The surface this binder covered was mostly helical, with leucines and aromatic rings lying between charged patches and a loop at the end of the chain. It belongs to an RNA polymerase sigma factor from Proteinivoraceae, possibly just one domain of the full protein. Nothing here was measured: every structure and every effect is a prediction.

The target sequence: MDLLISQCQMGDMEAFNKLIENYKNIALKMAYGLTGSIHEAEDLIQEAFIRVFKYIKNYKGDSNFTTWLYQIILNVYRDSYKKTQKIMVVSWDNVCDKIKNLSCPSIDLELKELQGSFIQQLEKLPQLTQKAILLKDYYGFSYEEISKILQCSIDSVKTRLYRGRKYLQKNLPF

The starting design, an 80-residue minibinder: GVLKLPVVLPLKDEDGDLVPSVELQAGGVRVTAERIDDSNRFRATLTYGDLTATLIVVLDDDEVQDPDARYQVVPFVLDV

The two are predicted to dock like this:
């Protein structure tokens, strides 16, 4: 457990201010990847850090802290959708861009090739199937929510997820 | 920086039951998922050299009830 995180768990406000400064830029990149808008991403991380302060005592190290932080940012994103019934994702034209890294110039070649292989196979699927996988597996929406977002039946959502995930499983090294 | 690395995990068997664990490897990347107790949650871990990403994968009620929801795309988030 990182010392800074442990200090935040004990209620140390100075440690929490340092935590915000250390993670602000990566949180903004994560939020921008969800919203496609810098202004919405800034609003998102403001709420996310309020939740970090509230829930950091519950962080047990079950996941990396950046992964735990990302899940909080996702929860804020989904809560914003539920309140407004608006999808904050600016463009659906390139689903693969939502998966790609925003800024990762030092990526090991093997990791870059695995991500590229996933994107290559994903691009072979129908657009609605790509969107269903993104909404389900990246954003965590329910079948009913995806049905409303994509304006198709719940059975269509289930079929697209089944076919798409099975295709990816068969055509990727994992 | 942040790397998103999606991995397709087979979290149900042929009968639609949640598996106790999964282990996959592709090159230097190893991925495991272990079911937490008898719940609908898995602790998923990706390792590559010194890099490790661990997250909790939750199958929601829709997917627990759906026998065809055998595979999940798990978006590991790595700080590289």
């Amino acid at each position: 457990m990182d010392l800074l995180i442990s200090q935040c768990q004990m209620g140390d406000m100075e440690a929490f201010n340092k935590l915000i400064e250390n993670y602000k830029n990566i949180a903004l990149k994560m939020a921008y990847g969800l919203t496609g808008s810098i202004h919405e991403a800034e609003d998102l991380i403001q709420e996310a850090f309020i939740r970090v302060f509230k829930y950091i005592k519950n962080y047990k190290g079950d996941s990396n802290f950046t992964t735990w932080l990302y899940q909080i940012i996702l929860n804020v994103y989904r809560d914003s959708y539920k309140k407004t019934q608006k999808i904050m994702v600016v463009s659906w034209d390139n689903v693969c861009d939502k998966i790609k890294n925003l800024s990762c110039p030092s990526i090991d070649l093997e990791l870059k090739e695995l991500q590229g292989s996933f994107i290559q196979q994903l691009e072979k699927l129908p657009q609605l199937t790509q969107k269903a996988i993104l909404l389900k597996d990246y954003y965590g929406f329910s079948y009913e929510e995806i049905s409303k977002i994509l304006q198709c039946s719940i059975d269509s959502v289930k079929t697209r997820l089944y076919r798409g995930r099975k295709y990816l499983q068969k055509n990727l090294p994992f | 920086g942040v790397l998103k690395l999606p991995v397709v995990l087979p979290l149900k068997d042929e009968d639609g039951d949640l598996v106790p664990s999964v282990e996959l490897q592709a090159g230097g990347v190893r991925v495991t998922a272990e079911r937490i107790d008898d719940s609908n949650r898995f602790r998923a871990t990706l390792t590559y050299g010194d890099l490790t990403a661990t997250l909790i994968v939750v199958l929601d009620d829709d997917e627990v009830q759906d026998p065809d929801a055998r595979y999940q795309v798990v978006p590991f988030v790595l700080d590289v």

The binder's first strand ran across the target's L111, L114, F118 and L168, while several of its side chains gathered around the target's F174. An acidic stretch of the binder faced the target's K136, Y143 and R165. A script chose the swaps, which are always in the binder, and each trial was compared with the best design so far, called the template.

Trial 1 combined L3I, K4I and D79E, for a predicted gain. In the first strand, I3 stayed against the target's I107 but eased away from L111. I4 kept its hydrogen bond to the target's Q115, which used the binder's backbone and so did not need lysine. In the last strand, D79 had only grazed the target, whereas glutamate, one carbon longer, hydrogen-bonded to the target's T66. That reach may have helped, though the swaps were not tested separately. All three entered the template.

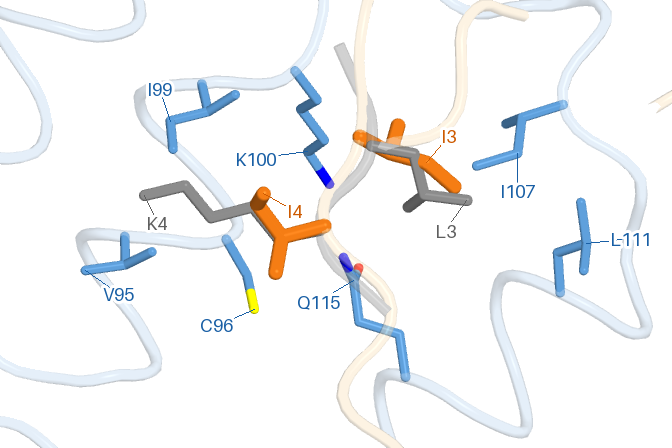
K4I and L3I near the target's I99, I107, L111 and Q115, with old side chains in gray, new ones in orange and target residues in blue. Dashes in these pictures mark polar contacts in a single prediction; the text counts only contacts that most of the models share.

Trial 2 made V8A, L24I and R43E, and came out far behind in the prediction. The binder's V8 had rested against the target's L168 and Q169, but the smaller alanine reached only Q169. Position 24 lost its hold on the target's F174, as did the binder's V31, and position 43 gave up a faint contact with the target's D62. Thinner hydrophobic packing was a plausible cause.

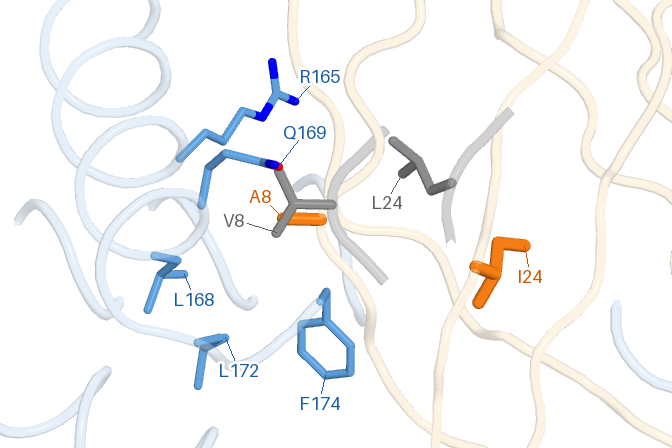
V8A and L24I, with the target's L168, Q169 and F174.

In trial 3, Q25S, L55I and I56L were predicted to be harmless. Serine, like glutamine, only brushed the target's P173 and F174. I55 met the target's T67 as leucine had, and L56 slipped off the target's D62. These conservative changes brought no advantage, so the template stayed.

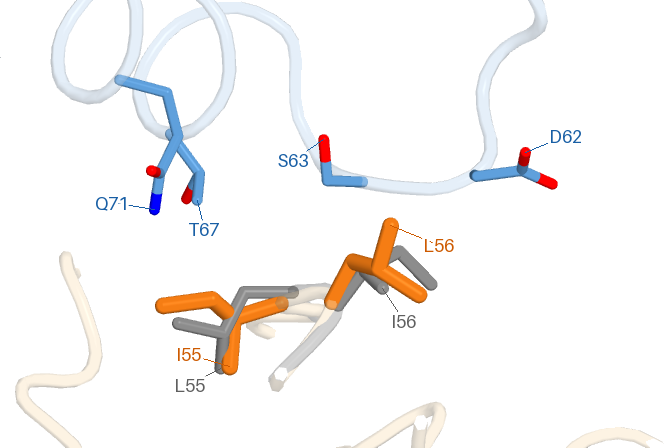
L55I and I56L beside the target's D62, S63 and T67.

Trial 4 paired A26S with P75N and came out ahead in the prediction. S26 lay against the target's P173 and F174 just as alanine had. In the last strand, P75 had leaned on the target's Y138, and asparagine instead hydrogen-bonded to the backbone of the target's D137. Proline has no hydrogen to donate and fits poorly in most strands, so either the new bond or a more comfortable strand could have contributed, as could the serine. Both swaps were carried forward.

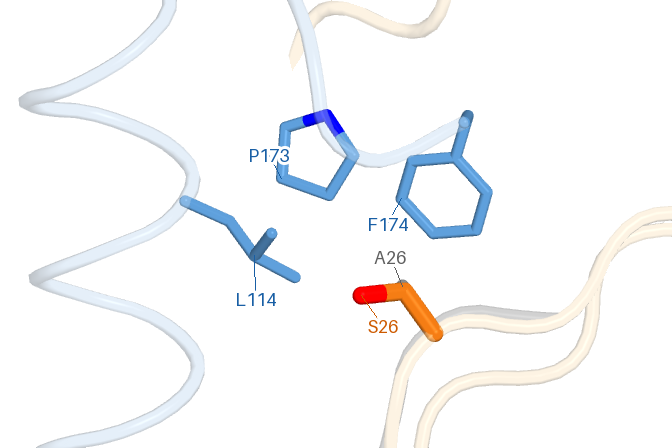
A26S next to the target's L114, P173 and F174.

With V8F and V29L, trial 5 produced a large predicted loss. The ring at position 8 left the target's Q169 and spread over F118, R165, L168 and L172. Meanwhile the binder's Y71 lost its contacts with the target's R165 and K166, including a backbone hydrogen bond, which suggested that the ring had crowded it out. L29 kept the target's F174 but no longer touched L114.

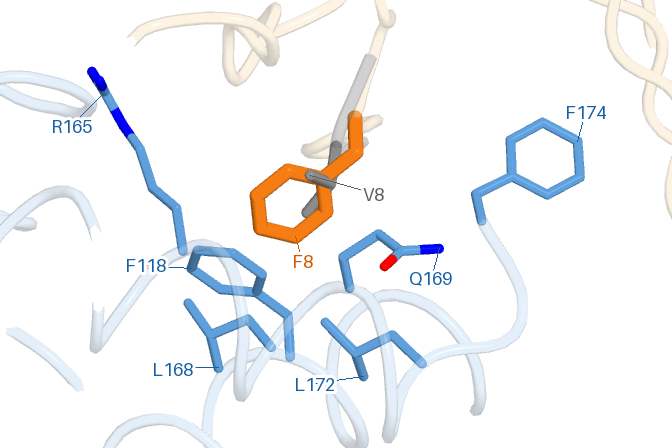
V8F among the target's F118, R165, L168, Q169 and L172.

Trial 6 brought P6I, R43H and T52S, which were predicted to be very harmful. Isoleucine touched the target's F118 as proline had, and position 43 remained marginal. The backbone hydrogen bond from position 52 to the target's N64 disappeared, and the binder's V2 came away from the target's M30. These modest changes did not fully explain so large a drop, although proline's rigid ring may have been setting the first strand's shape.

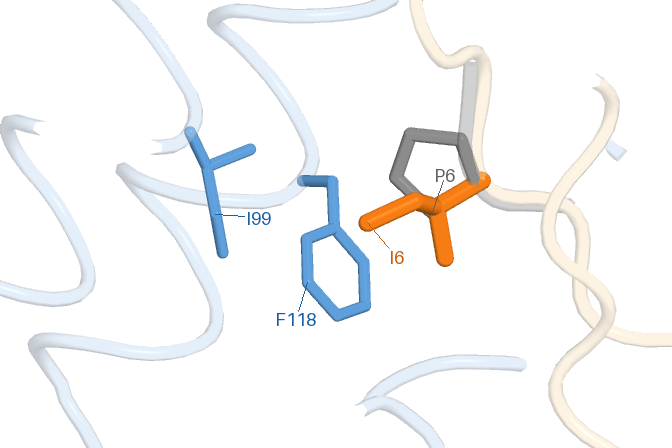
P6I with the target's I99 and F118.

P6K and L55A, in trial 7, also fell far behind in the prediction. Lysine reached beyond the target's F118 to I99 and Y138, while position 55 stayed barely involved. Yet the binder's V2 and L5 lost the target's M30 and L114 respectively, and the binder's T54 rearranged its hydrogen bonds around the target's N64. Both replacements for P6 had thus coincided with a loosened first strand, consistent with a structural role for the proline.

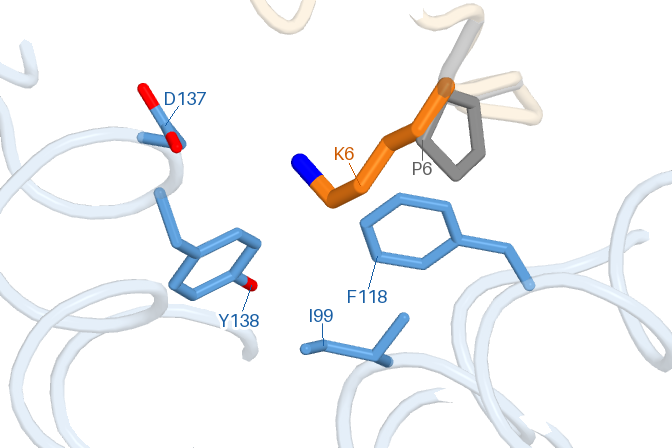
P6K near the target's I99, F118 and Y138.

Trial 8 introduced G28A and A53T, and the prediction hardly moved. The loop at position 28 kept its backbone hydrogen bond to the target's E110. Threonine's hydroxyl allowed a new hydrogen bond to the target's N64, but the binder's Y48 lost its bond to E110. The two changes may have cancelled out, and neither swap was kept.

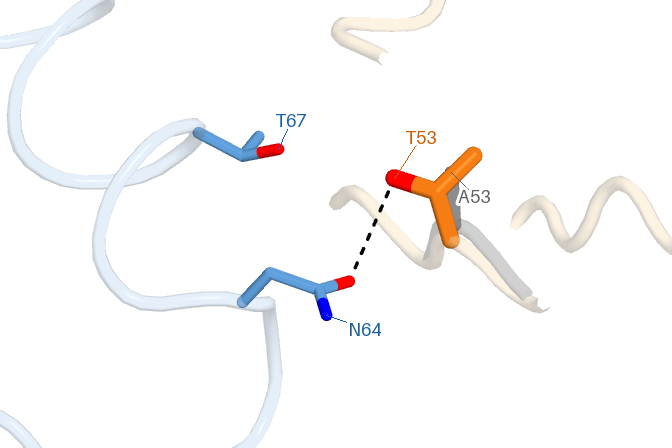
A53T beside the target's N64 and T67.

For trial 9, the swaps were V8K and Q72E, and the predicted loss was large. K8 retained the target's L168 and Q169 and even hydrogen-bonded to the backbone of F174, but it brought a charge into a largely hydrophobic spot. E72 sat close to the target's D137, where like charges would repel. The binder also lost contacts with the target's M30, K166 and the backbone of Y143. Smaller, larger and charged replacements for V8 had now all accompanied steep drops, though always alongside other swaps.

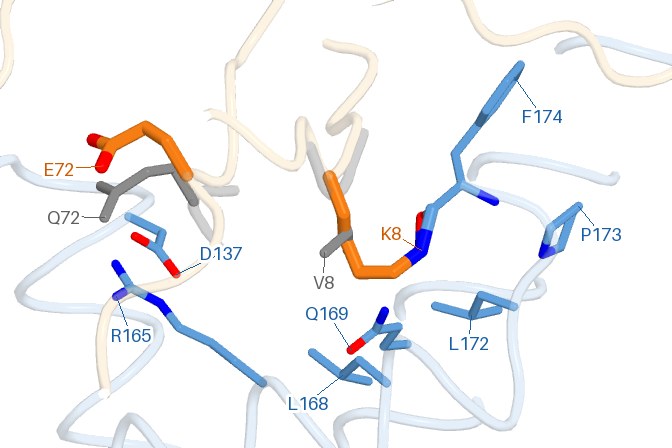
V8K and Q72E, with the target's D137, L168, Q169 and F174.

Trial 10 made I56F, Y71W and N75F, a set predicted to be harmful. F56 stayed on the target's D62, and W71 added the target's Y162 to the contacts tyrosine had made. F75 touched the target's F118, D137 and Y138 but could not make asparagine's hydrogen bond. The first strand also lost touch with the target's M30, Y70 and L114, while picking up contacts at L111 and Q115. The extra aromatic surface apparently did not make up for these shifts.

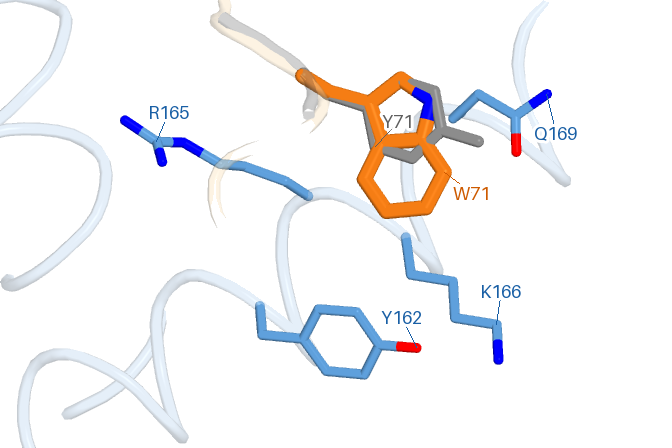
Y71W against the target's Y162, R165, K166 and Q169.

In trial 11, L5W, L24V and E63A left the design far behind in the prediction. Tryptophan kept the target's L114 but traded Q115 for L111, and V24 still met the target's F174. In the binder's helix, E63 had formed a salt bridge with the target's R165 and touched K136 and Y143, all of which alanine gave up. The backbone pairing of the binder's T54 with the target's N64 also broke. Both the added bulk and the missing charge were possible causes.

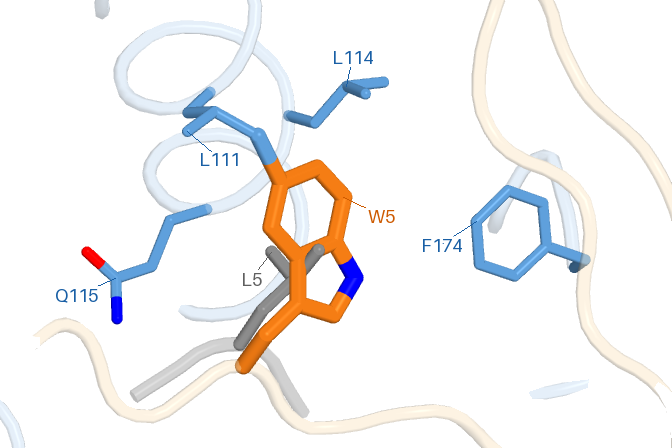
L5W beside the target's L111, L114 and Q115.

Trial 12 tried V29F with D60G, for a predicted loss. F29 added the target's E110 and L111 to valine's partners, L114 and F174. Glycine removed the salt bridge between the binder's D60 and the target's K136, although the binder's D62 took over that pairing. The contacts offered no clear explanation; an oversized ring or a floppier loop might have been responsible.

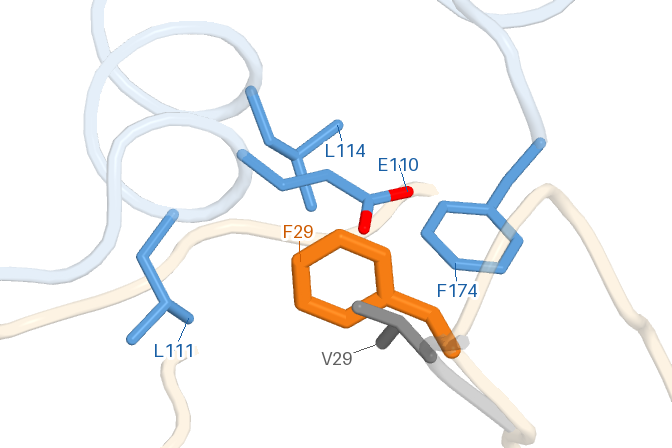
V29F among the target's E110, L111, L114 and F174.

L24I, E63T and D66Q, tested in trial 13, were predicted to be harmless. This time I24 held on to the target's F174. T63 lost the salt bridge to the target's R165, and Q66 let go of the target's Y143, while the binder's D62 found a salt bridge with the target's K158. The acidic stretch seemed able to change partners. In hindsight, this made L24I and the lost E63 bridge less convincing explanations for the drops in trials 2 and 11. The template was unchanged.

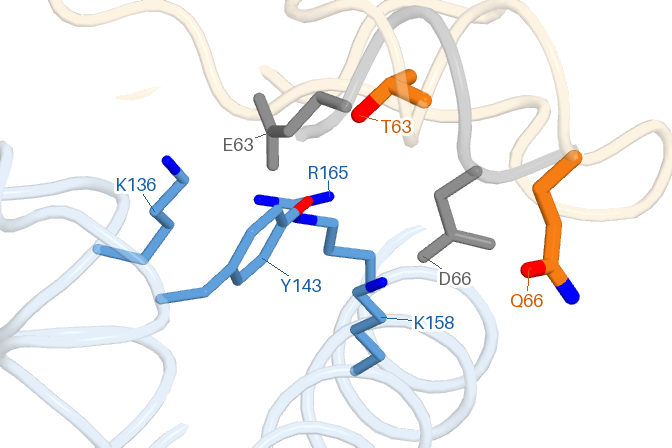
E63T and D66Q near the target's K136, Y143, K158 and R165.

Trial 14 combined L24G, Y48K and D60Q, with no real predicted change. Glycine left position 24 only skimming the target's F174. Y48 had hydrogen-bonded to the target's D108 and E110, and lysine formed salt bridges with that acidic pair instead, while losing touch with L111. Q60 replaced a salt bridge with hydrogen bonds to the target's K136 and the backbone of G140. One suitable polar contact appeared to stand in for another, and the swaps were not adopted.

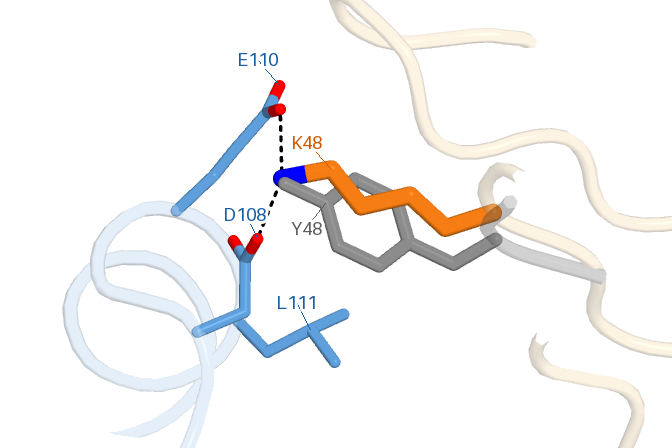
Y48K facing the target's D108, E110 and L111.

Trial 15 made L24Y and D66V, which came out level in the prediction. Tyrosine lay against the target's F174 as leucine had. V66 exchanged a hydrogen bond to the target's Y143 for nonpolar contact with Y162, and the binder's D62 again turned from the target's Y143 to K158. Positions 24 and 66 both looked accommodating.

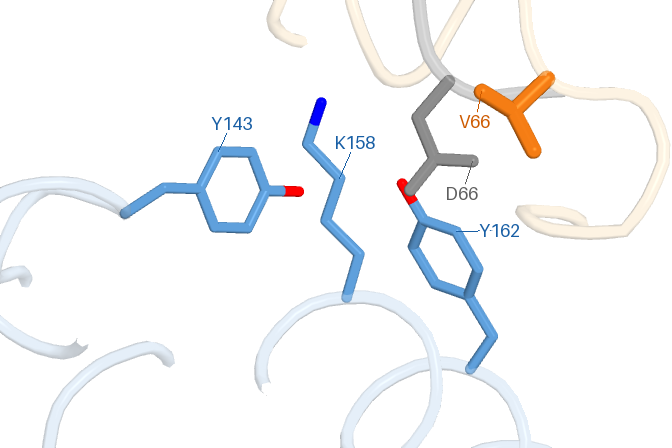
D66V with the target's Y143, K158 and Y162.

The best design overall was the one from trial 4, carrying L3I, K4I, A26S, P75N and D79E. It came out far ahead of the start in the prediction, with a confidently modelled interface.

Its sequence: GVIILPVVLPLKDEDGDLVPSVELQSGGVRVTAERIDDSNRFRATLTYGDLTATLIVVLDDDEVQDPDARYQVVNFVLEV

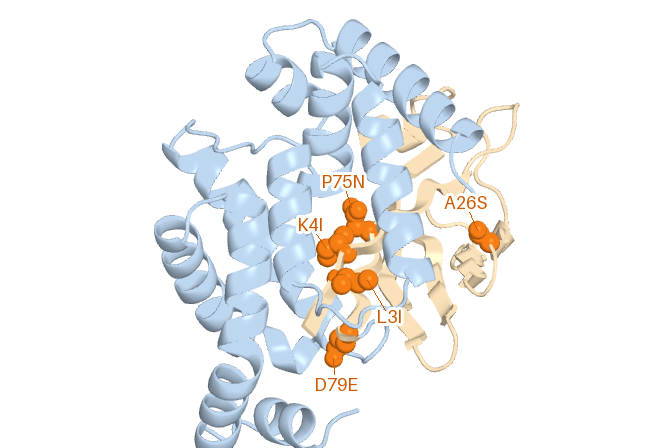
The whole final complex, with the target in pale blue, the binder in pale orange and side chains that differ from the start as orange spheres.

Because the swaps came in groups, the lessons for single positions remain inferences. The predictions favored a first strand of moderately sized hydrophobic residues: isoleucines at binder positions 3 and 4, L5 against the target's L114, P6 against F118 and V8 against L168. They also favored keeping the binder's V29 by the target's L114 and F174, and its Y71 along the target's R165 and K166. In the last strand, they favored polar side chains that reached a partner, with N75 at the backbone of the target's D137 and E79 at the target's T66.

There was more freedom at binder positions 24, 63 and 66. Tyrosine or lysine at position 48 suited the target's D108 and E110, and aspartate or glutamine at position 60 suited the target's K136. The predictions argued against replacing the binder's P6 or V8, enlarging positions 5 and 29, putting a ring at position 75, or adding an acid at position 72 beside the target's D137. On this surface, side chains that touched more of the target often came in designs predicted to be worse.